Side-chain substitutions in a minibinder against a virion structural protein

The target is a virion structural protein from unclassified Caudoviricetes.

Target sequence: MSLAGAILISTTIVSGIYAGGSSETTTKMESIDSCWKAVGAIQDTTAANGTKVKVVRTQAGVVLEYEFDNKNIRREMSCVSM

Starting binder sequence: EEFIKIIKFLAKTDIPLLNYANSFKERMYFKDEDGKIYIVDIEAFKDENGDIFVTLNLRIKDD

Computed backbone of the complex, before any changes:
């Protein structure tokens, strides 16, 4: 199959004083380009309303680190071609 | 309980996925200070009119 979609892989870790949480999800995307556009849109939405978001670019993708409601959130996102 | 604001925020930040997919599903696990584990399922989809629906289901993991 030479025409390929992509998979957005997202891992989220929530940590804080009393409790934490985690998730790992995959989402089928129409293309690798659409996947990276979605990552950018998620980044922009996360930063909306003045949320201070530390953006770390890695070899695999994008990491967002920020604080919300007194908890630390680390979200790692990457796109993999199918 | 104290996870609701964070869950809603995370669901909100995922809404842009619906510009590139018809739906998404996420499952999160949260552990409270007593060690109780909560399962949160987030589902979202865009209907035929382009309207977006988000469903949050929170339950305690049974042992």
């Amino acid at each position: 199959m030479s025409l390929a979609g992509a998979i957005l892989i997202s891992t989220t870790i929530v940590s804080g004083i009393y409790a934490g949480g985690s998730s790992e999800t995959t989402t089928k995307m129409e293309s690798i380009d659409s996947c990276w556009k979605a990552v950018g849109a998620i980044q922009d939405t996360t930063a909306a309303n003045g949320t201070k978001v530390k953006v770390v670019r890695t070899q695999a993708g994008v990491v967002l680190e920020y604080e919300f409601d007194n908890k630390n959130i680390r979200r790692e996102m990457s796109c993999v071609s199918m | 309980e104290e996870f609701i604001k964070i869950i809603k925020f995370l669901a909100k930040t995922d809404i842009p996925l619906l510009n590139y997919a018809n739906s998404f599903k996420e499952r999160m696990y949260f552990k409270d200070e007593d060690g109780k584990i909560y399962i949160v399922d987030i589902e979202a989809f865009k209907d035929e009119n382009g309207d977006i629906f988000v469903t949050l289901n929170l339950r305690i993991k049974d042992d």

All structures here are computer models, and every effect on binding is predicted from them rather than measured.

The first mutant combines T13Q, D14I, L17I and E26K, and ranks far lower than the starting design, our initial reference. In the reference, binder Thr13 hydrogen-bonds to target Arg75, and binder Asp14 forms a salt bridge with the same arginine. The binder's Leu17 lies against target Met29 and Ile42, and its Glu26 against target Thr25. The mutant cannot be placed reliably on the target. Losing the polar partners of Arg75 is a plausible cause, but no substitution can be blamed individually.

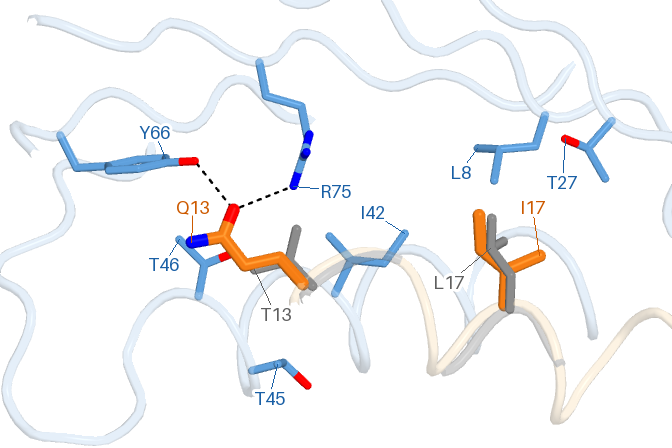
T13Q and L17I near target Ile42, Thr45, Thr46 and Arg75, with old side chains in gray, new ones in orange and target residues in blue. Each close-up shows one of several predicted models, with close polar atoms joined by dashes; the text follows the consensus of the predictions, so the two can differ.

E33K is predicted to be neutral, so the reference stays. Glutamate and lysine at this binder loop position both rest against target Tyr18, suggesting that the contact depends little on charge.

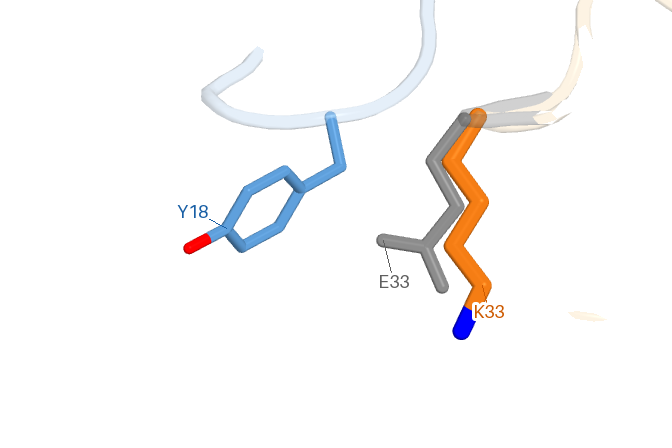
E33K beside target Tyr18.

Together, D14Q, P16V, Y20Q and R27L come out behind in the prediction. On the binder's helix, Gln14 trades the salt bridge to target Arg75 for a hydrogen bond, while Val16 reaches beyond target Ala41 to Ile42 and Thr45. Binder Gln20 hydrogen-bonds to target Ser34 but loses the tyrosine's contact with target Lys37, and binder position 27 remains peripheral. The new contacts may not repay the loss of a charge pair and an aromatic ring.

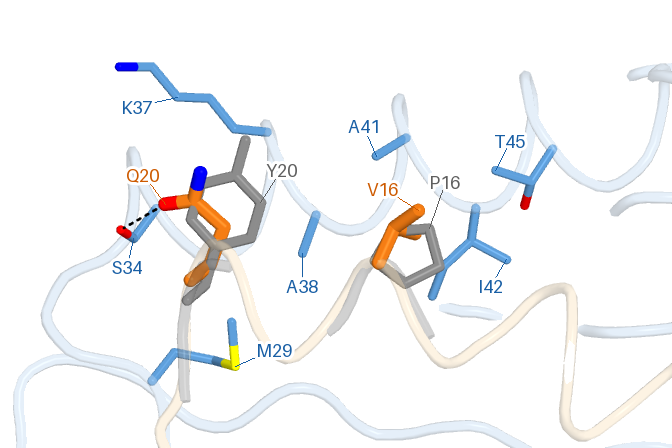
Y20Q and P16V with target Met29, Ser34, Lys37, Ala41, Ile42 and Thr45.

With F9L, T13I, M28H and K31V, the modelled interface improves, and this mutant becomes the reference. Binder Leu9 keeps target Phe68 as a neighbour and exchanges Thr46 and Tyr66 for Asn49, which also gains a hydrogen bond from binder Lys12. Binder Ile13 gives up the bond to target Arg75, stays against Thr46 and makes a backbone hydrogen bond to Thr45. On the binder's strand, His28 adds a hydrogen bond to target Ser23, and Val31 preserves backbone pairing with target Gly20. All four substitutions are carried forward, though their contributions cannot be separated.

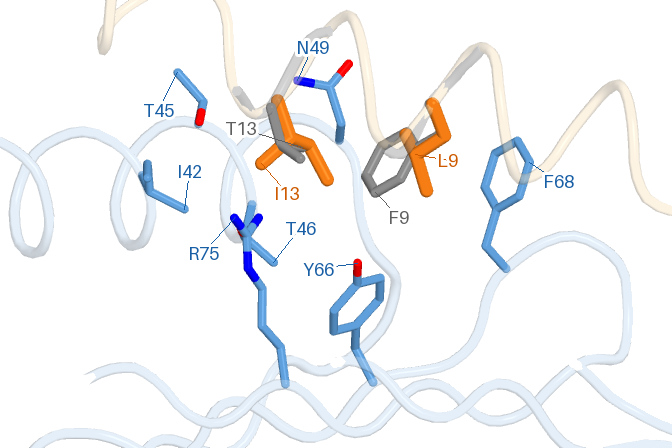
T13I and F9L with target Thr45, Thr46, Asn49, Tyr66, Phe68 and Arg75.

L17W gives a far poorer predicted binder. In the reference, binder Leu17 sits against Ile42 on the target's helix, whereas the tryptophan mutant has no dependable modelled arrangement. The bulky, rigid indole probably does not fit the space between the helices.

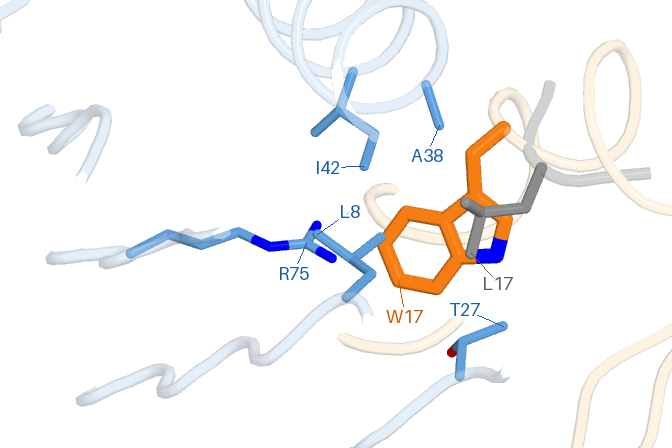
L17W among target Leu8, Thr27, Ala38, Ile42 and Arg75.

I6T is predicted to be strongly deleterious. Ile6, on the binder's helix, nestles among target Val14, Phe68, Lys71 and Ile73. Threonine retains only Val14 and Phe68, and binder Ile13 loses its backbone bond to target Thr45. A shorter side chain bearing a hydroxyl seems a poor match for this largely nonpolar patch.

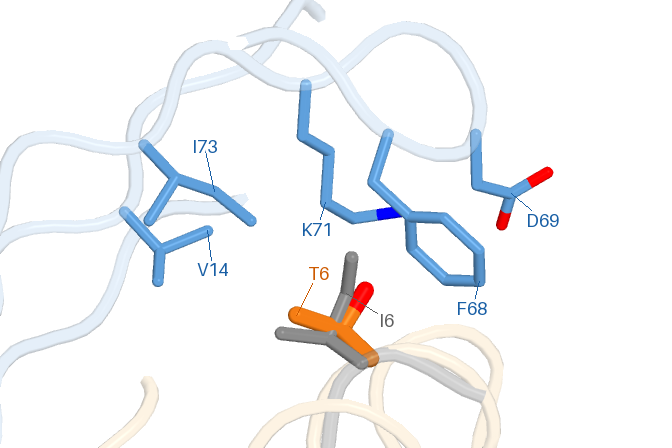
I6T with target Val14, Phe68, Lys71 and Ile73.

The H28T mutant falls far behind in the prediction. Binder Thr28 still touches target Ser23 but lacks the histidine's hydrogen bond. Nearby, binder Arg27 gains backbone pairing with target Glu24, while binder Phe30 loses contact with target Val14. Threonine generally suits strands, so the cost may lie in its smaller surface or a shift in how this strand sits.

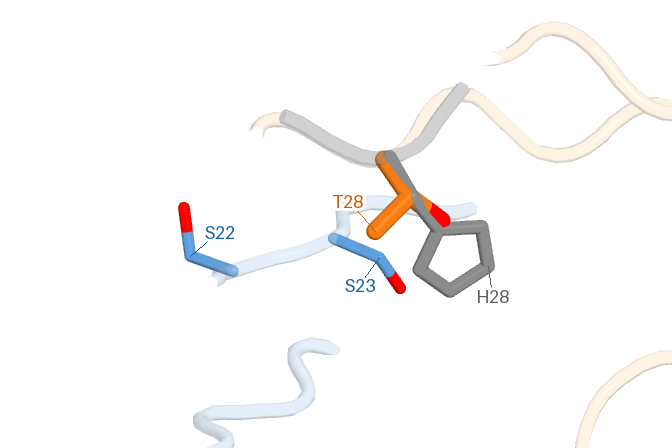
H28T beside target Ser22 and Ser23.

The combination of L9P, L17E, E26L and F30L ranks far lower than the reference. No trustworthy complex emerges, so any explanation rests on chemistry. Proline at binder position 9 could disrupt the helix, and glutamate at 17 would bring a charge up to nonpolar target Ile42. The strand substitutions also alter residues that touched target Thr25, Val14 and Gly21.

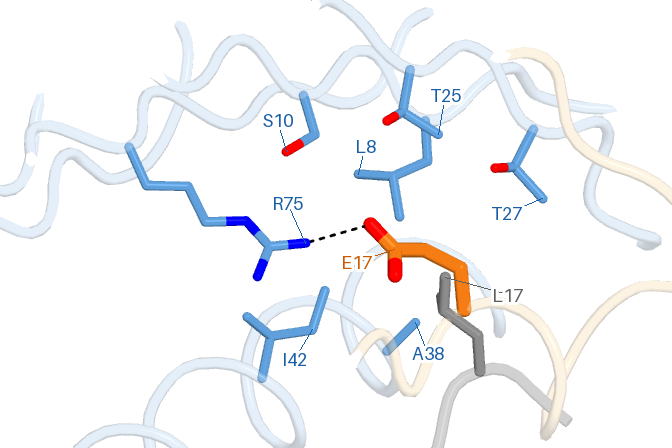
L17E among target Leu8, Thr27, Ala38, Ile42 and Arg75.

With I13D, the modelled interface deteriorates. Binder Asp13 stays against target Thr46 but loses the backbone bond to Thr45, and binder Leu9 and Lys12 no longer lie closely against target Asn49. The aspartate forms no salt bridge with nearby target Arg75, so it may pay for shedding water with little in return.

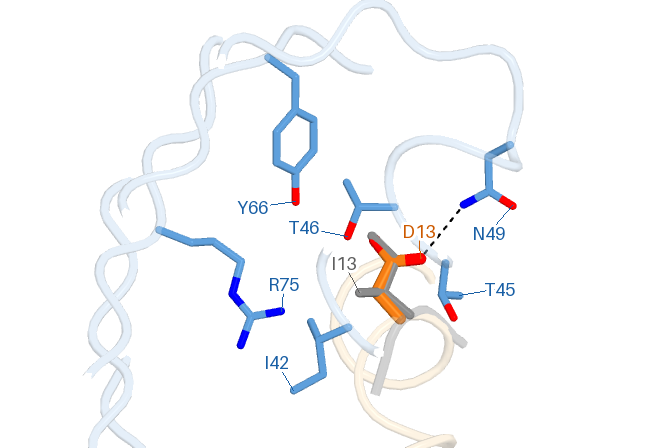
I13D with target Thr45, Thr46, Asn49 and Arg75.

F3M ranks far lower. Binder Phe3 has no persistent target contact in the reference, whereas methionine reaches target Tyr18. Meanwhile, binder Phe30 parts from target Val14. The contacts do not readily explain so large an effect, although Phe3 might help hold the binder's own helix and strand in position.

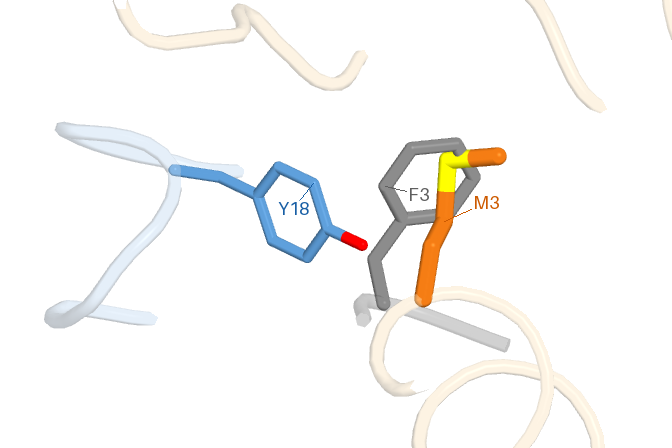
F3M beside target Tyr18.

A mutant carrying D14A, P16A, F30Y and V31K is a poorer predicted binder. The alanines remove the salt bridge to target Arg75 and most of the proline's contact with target Thr45. Binder Tyr30 touches target Val14 and Lys71, both of which binder Ile6 loses, and binder Lys31 pairs its backbone with target Tyr18 instead of Gly20. Lysine paired with Gly20 in the starting design, so it is unlikely to cause this rearrangement alone.

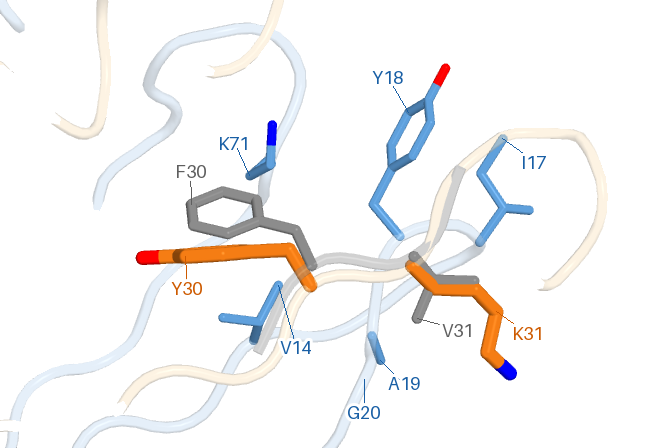
F30Y and V31K with target Val14, Tyr18, Gly20 and Lys71, the old binder superimposed on the new pose.

I13Y comes out far behind in the prediction. Binder Tyr13 extends past target Thr46 to Asn49 and Tyr66, but the backbone bond to Thr45 disappears, as does the packing of binder Leu9 and Lys12 against target Asn49. The large ring appears to make its contacts by displacing its neighbours.

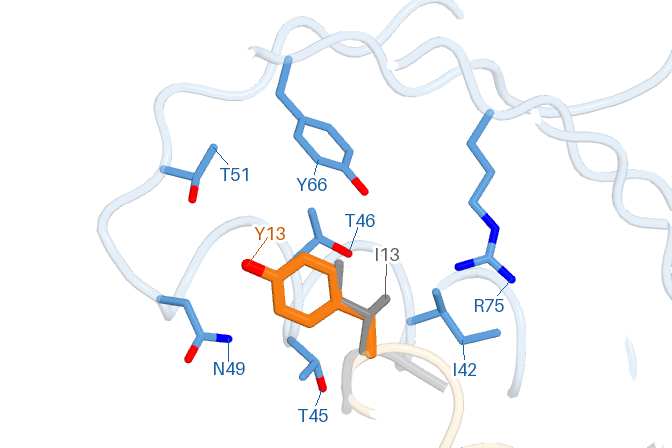
I13Y with target Thr45, Thr46, Asn49 and Tyr66.

L9N, I13N, Y29H and V31H are jointly predicted to be strongly deleterious. The binder's strand keeps its backbone pairing with target Ser22 and Gly20. On its helix, Asn9 and Asn13 still touch target Phe68 and Thr46 respectively, but the links to target Asn49 and Thr45 vanish. Placing polar amides where nonpolar side chains sat is a likely cost, though the histidines may contribute.

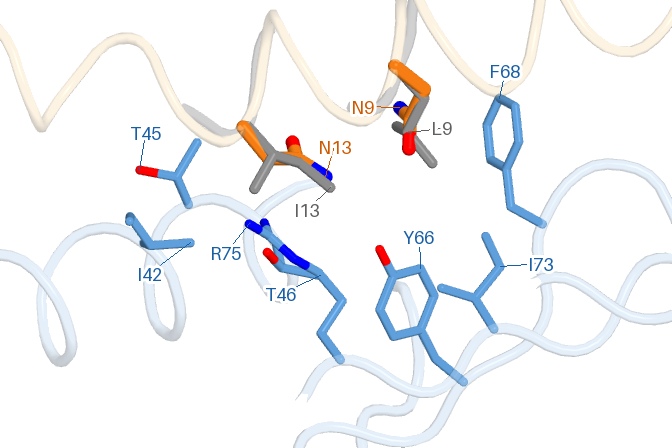
I13N and L9N with target Thr45, Thr46, Tyr66 and Phe68.

The modelled interface deteriorates sharply with I13Y, D14Q, F30I and D32L. Binder Tyr13 gains a hydrogen bond to target Thr51, yet binder Leu9 and Lys12 again lose contact with target Asn49. Binder Gln14 offers target Arg75 a hydrogen bond in place of the salt bridge. On the binder's strand, Ile30 loses the ring's close fit against target Val14 and Gly21, and position 32 stays marginal. The outcome resembles that of I13Y alone, leaving the other substitutions' share uncertain.

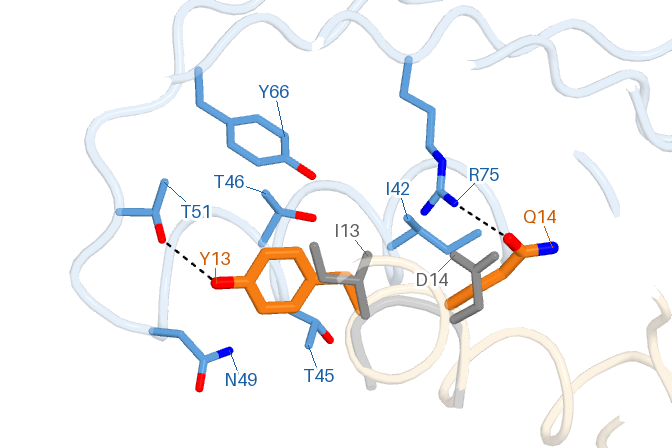
I13Y and D14Q with target Thr46, Asn49, Thr51, Tyr66 and Arg75.

D14Y yields a far poorer predicted binder. Binder Tyr14 hydrogen-bonds to target Ser10 and Arg75 and leans on Ile42, but cannot form the salt bridge. Binder Leu17 moves from target Ile42 to Leu8, Thr27 and Met29, and binder Ile13 loses its backbone bond to target Thr45. Both the missing charge and the added bulk may matter.

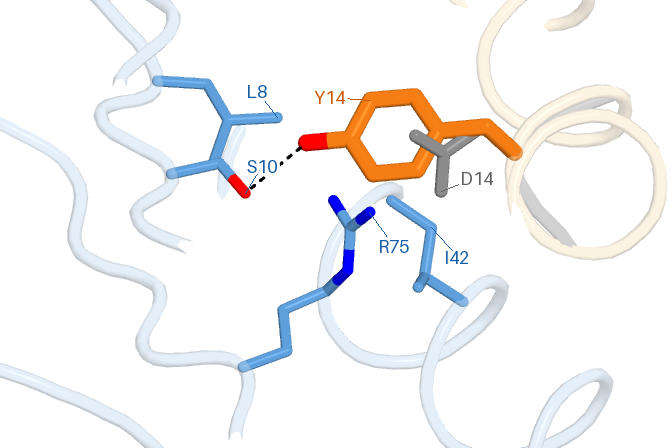
D14Y with target Leu8, Ser10, Ile42 and Arg75.

Combining I6T, L9F, I13T and H28F leaves the ranking about level, and the reference is kept. Binder Thr6 again loses target Lys71 and Ile73. However, the restored binder Phe9 spreads across target Thr46, Asn49, Tyr66 and Phe68, and binder Thr13 sits against target Thr45 and Thr46. Binder Phe28 reaches target Thr12, Ser22 and Ser23. Since I6T alone ranks far lower, its companions apparently compensate, perhaps through these broader aromatic contacts.

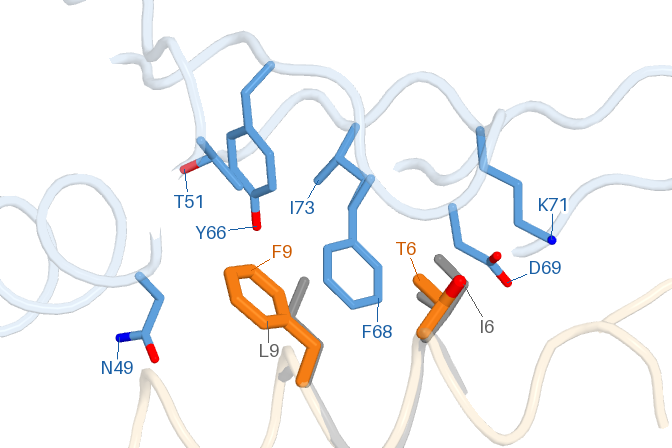
I6T and L9F with target Asn49, Tyr66, Phe68, Lys71 and Ile73.

The mutant with E2D, L9F, F24V and K25L ranks far lower. Here binder Phe9 meets only target Tyr66 and Phe68, and the hydrogen bonds to target Asn49 and Thr45 are lost. Binder Asp2 lacks the glutamate's contact with target Tyr18, while binder positions 24 and 25 only graze the target before and after. Phe9 is compatible with a level ranking in the previous mutant, so the cause is unclear and might involve the binder's own fold.

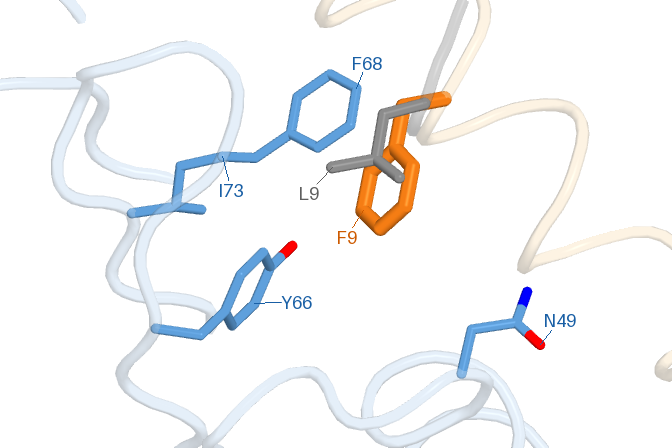
L9F with target Asn49, Tyr66, Phe68 and Ile73.

L10F is predicted to be beneficial and is carried forward. In the reference, binder Leu10 only brushes target Thr12 and Tyr66, whereas phenylalanine settles against Thr12, Val14 and Ile73 on the target's strands. The ring probably fills space that leucine leaves open. Binder Arg27 gains a backbone hydrogen bond to target Ser23 as binder His28 loses its own bond to that serine, and binder Glu26 parts from target Thr25.

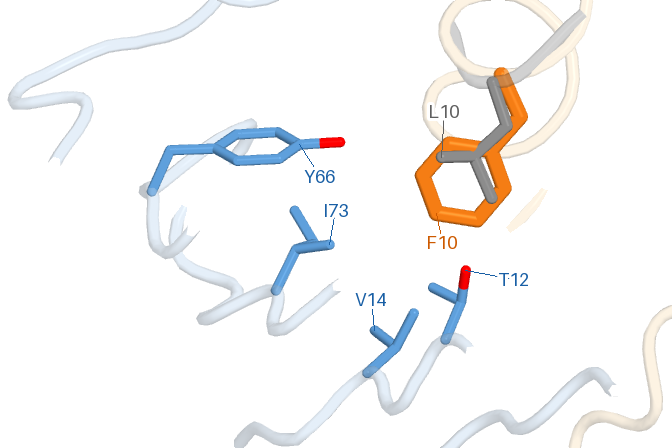
L10F with target Thr12, Val14, Tyr66 and Ile73.

This mutant is the best design overall. It carries F9L, L10F, T13I, M28H and K31V, ranks far higher than the starting design and has a confidently predicted interface.

Final binder sequence: EEFIKIIKLFAKIDIPLLNYANSFKERHYFVDEDGKIYIVDIEAFKDENGDIFVTLNLRIKDD

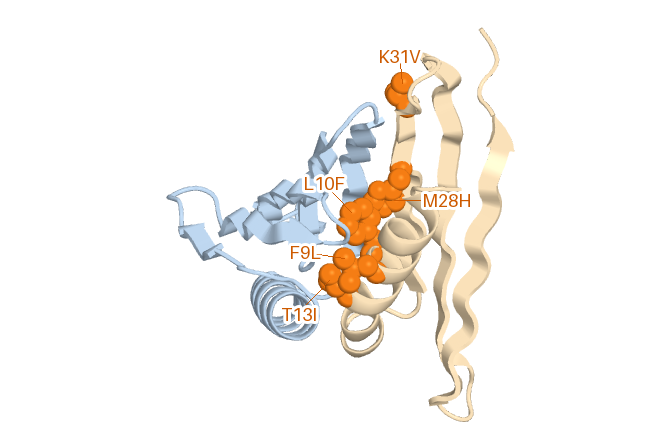
The final complex, with the target in pale blue, the binder in pale orange and side chains that differ from the start as orange spheres.

The predictions favor a binder that presents a mostly nonpolar helix face to this target and pairs a strand alongside it. On the helix, they favor Ile6 against target Val14, Phe68, Lys71 and Ile73, and an aromatic ring at position 10, where L10F is the only substitution to rank higher by itself. Binder position 9 can take leucine or phenylalanine beside target Phe68, depending on its neighbours. Position 13 suits a compact, branched residue, isoleucine or threonine, against target Thr45 and Thr46. Further along, the favored binder keeps a small acidic Asp14 for target Arg75, a medium-sized nonpolar Leu17 for target Ile42, and Tyr20 against the target's helix, although Tyr20 is never varied alone.

On the binder's strand, the favored arrangement pairs the backbones of positions 29 and 31 with target Ser22 and Gly20, with binder Phe30 over target Val14 and Gly21. Binder position 28 seems to prefer a larger side chain than threonine, with no strict need for a hydrogen bond, and loop position 33 accepts either charge.

The predictions argue against bulky rings at binder positions 13, 14 and 17, aspartate at 13, removing the charge at 14, an uncompensated threonine at 6, and methionine in place of Phe3. They favor added bulk where it appears to fill a gap while leaving the helix's existing contacts in place.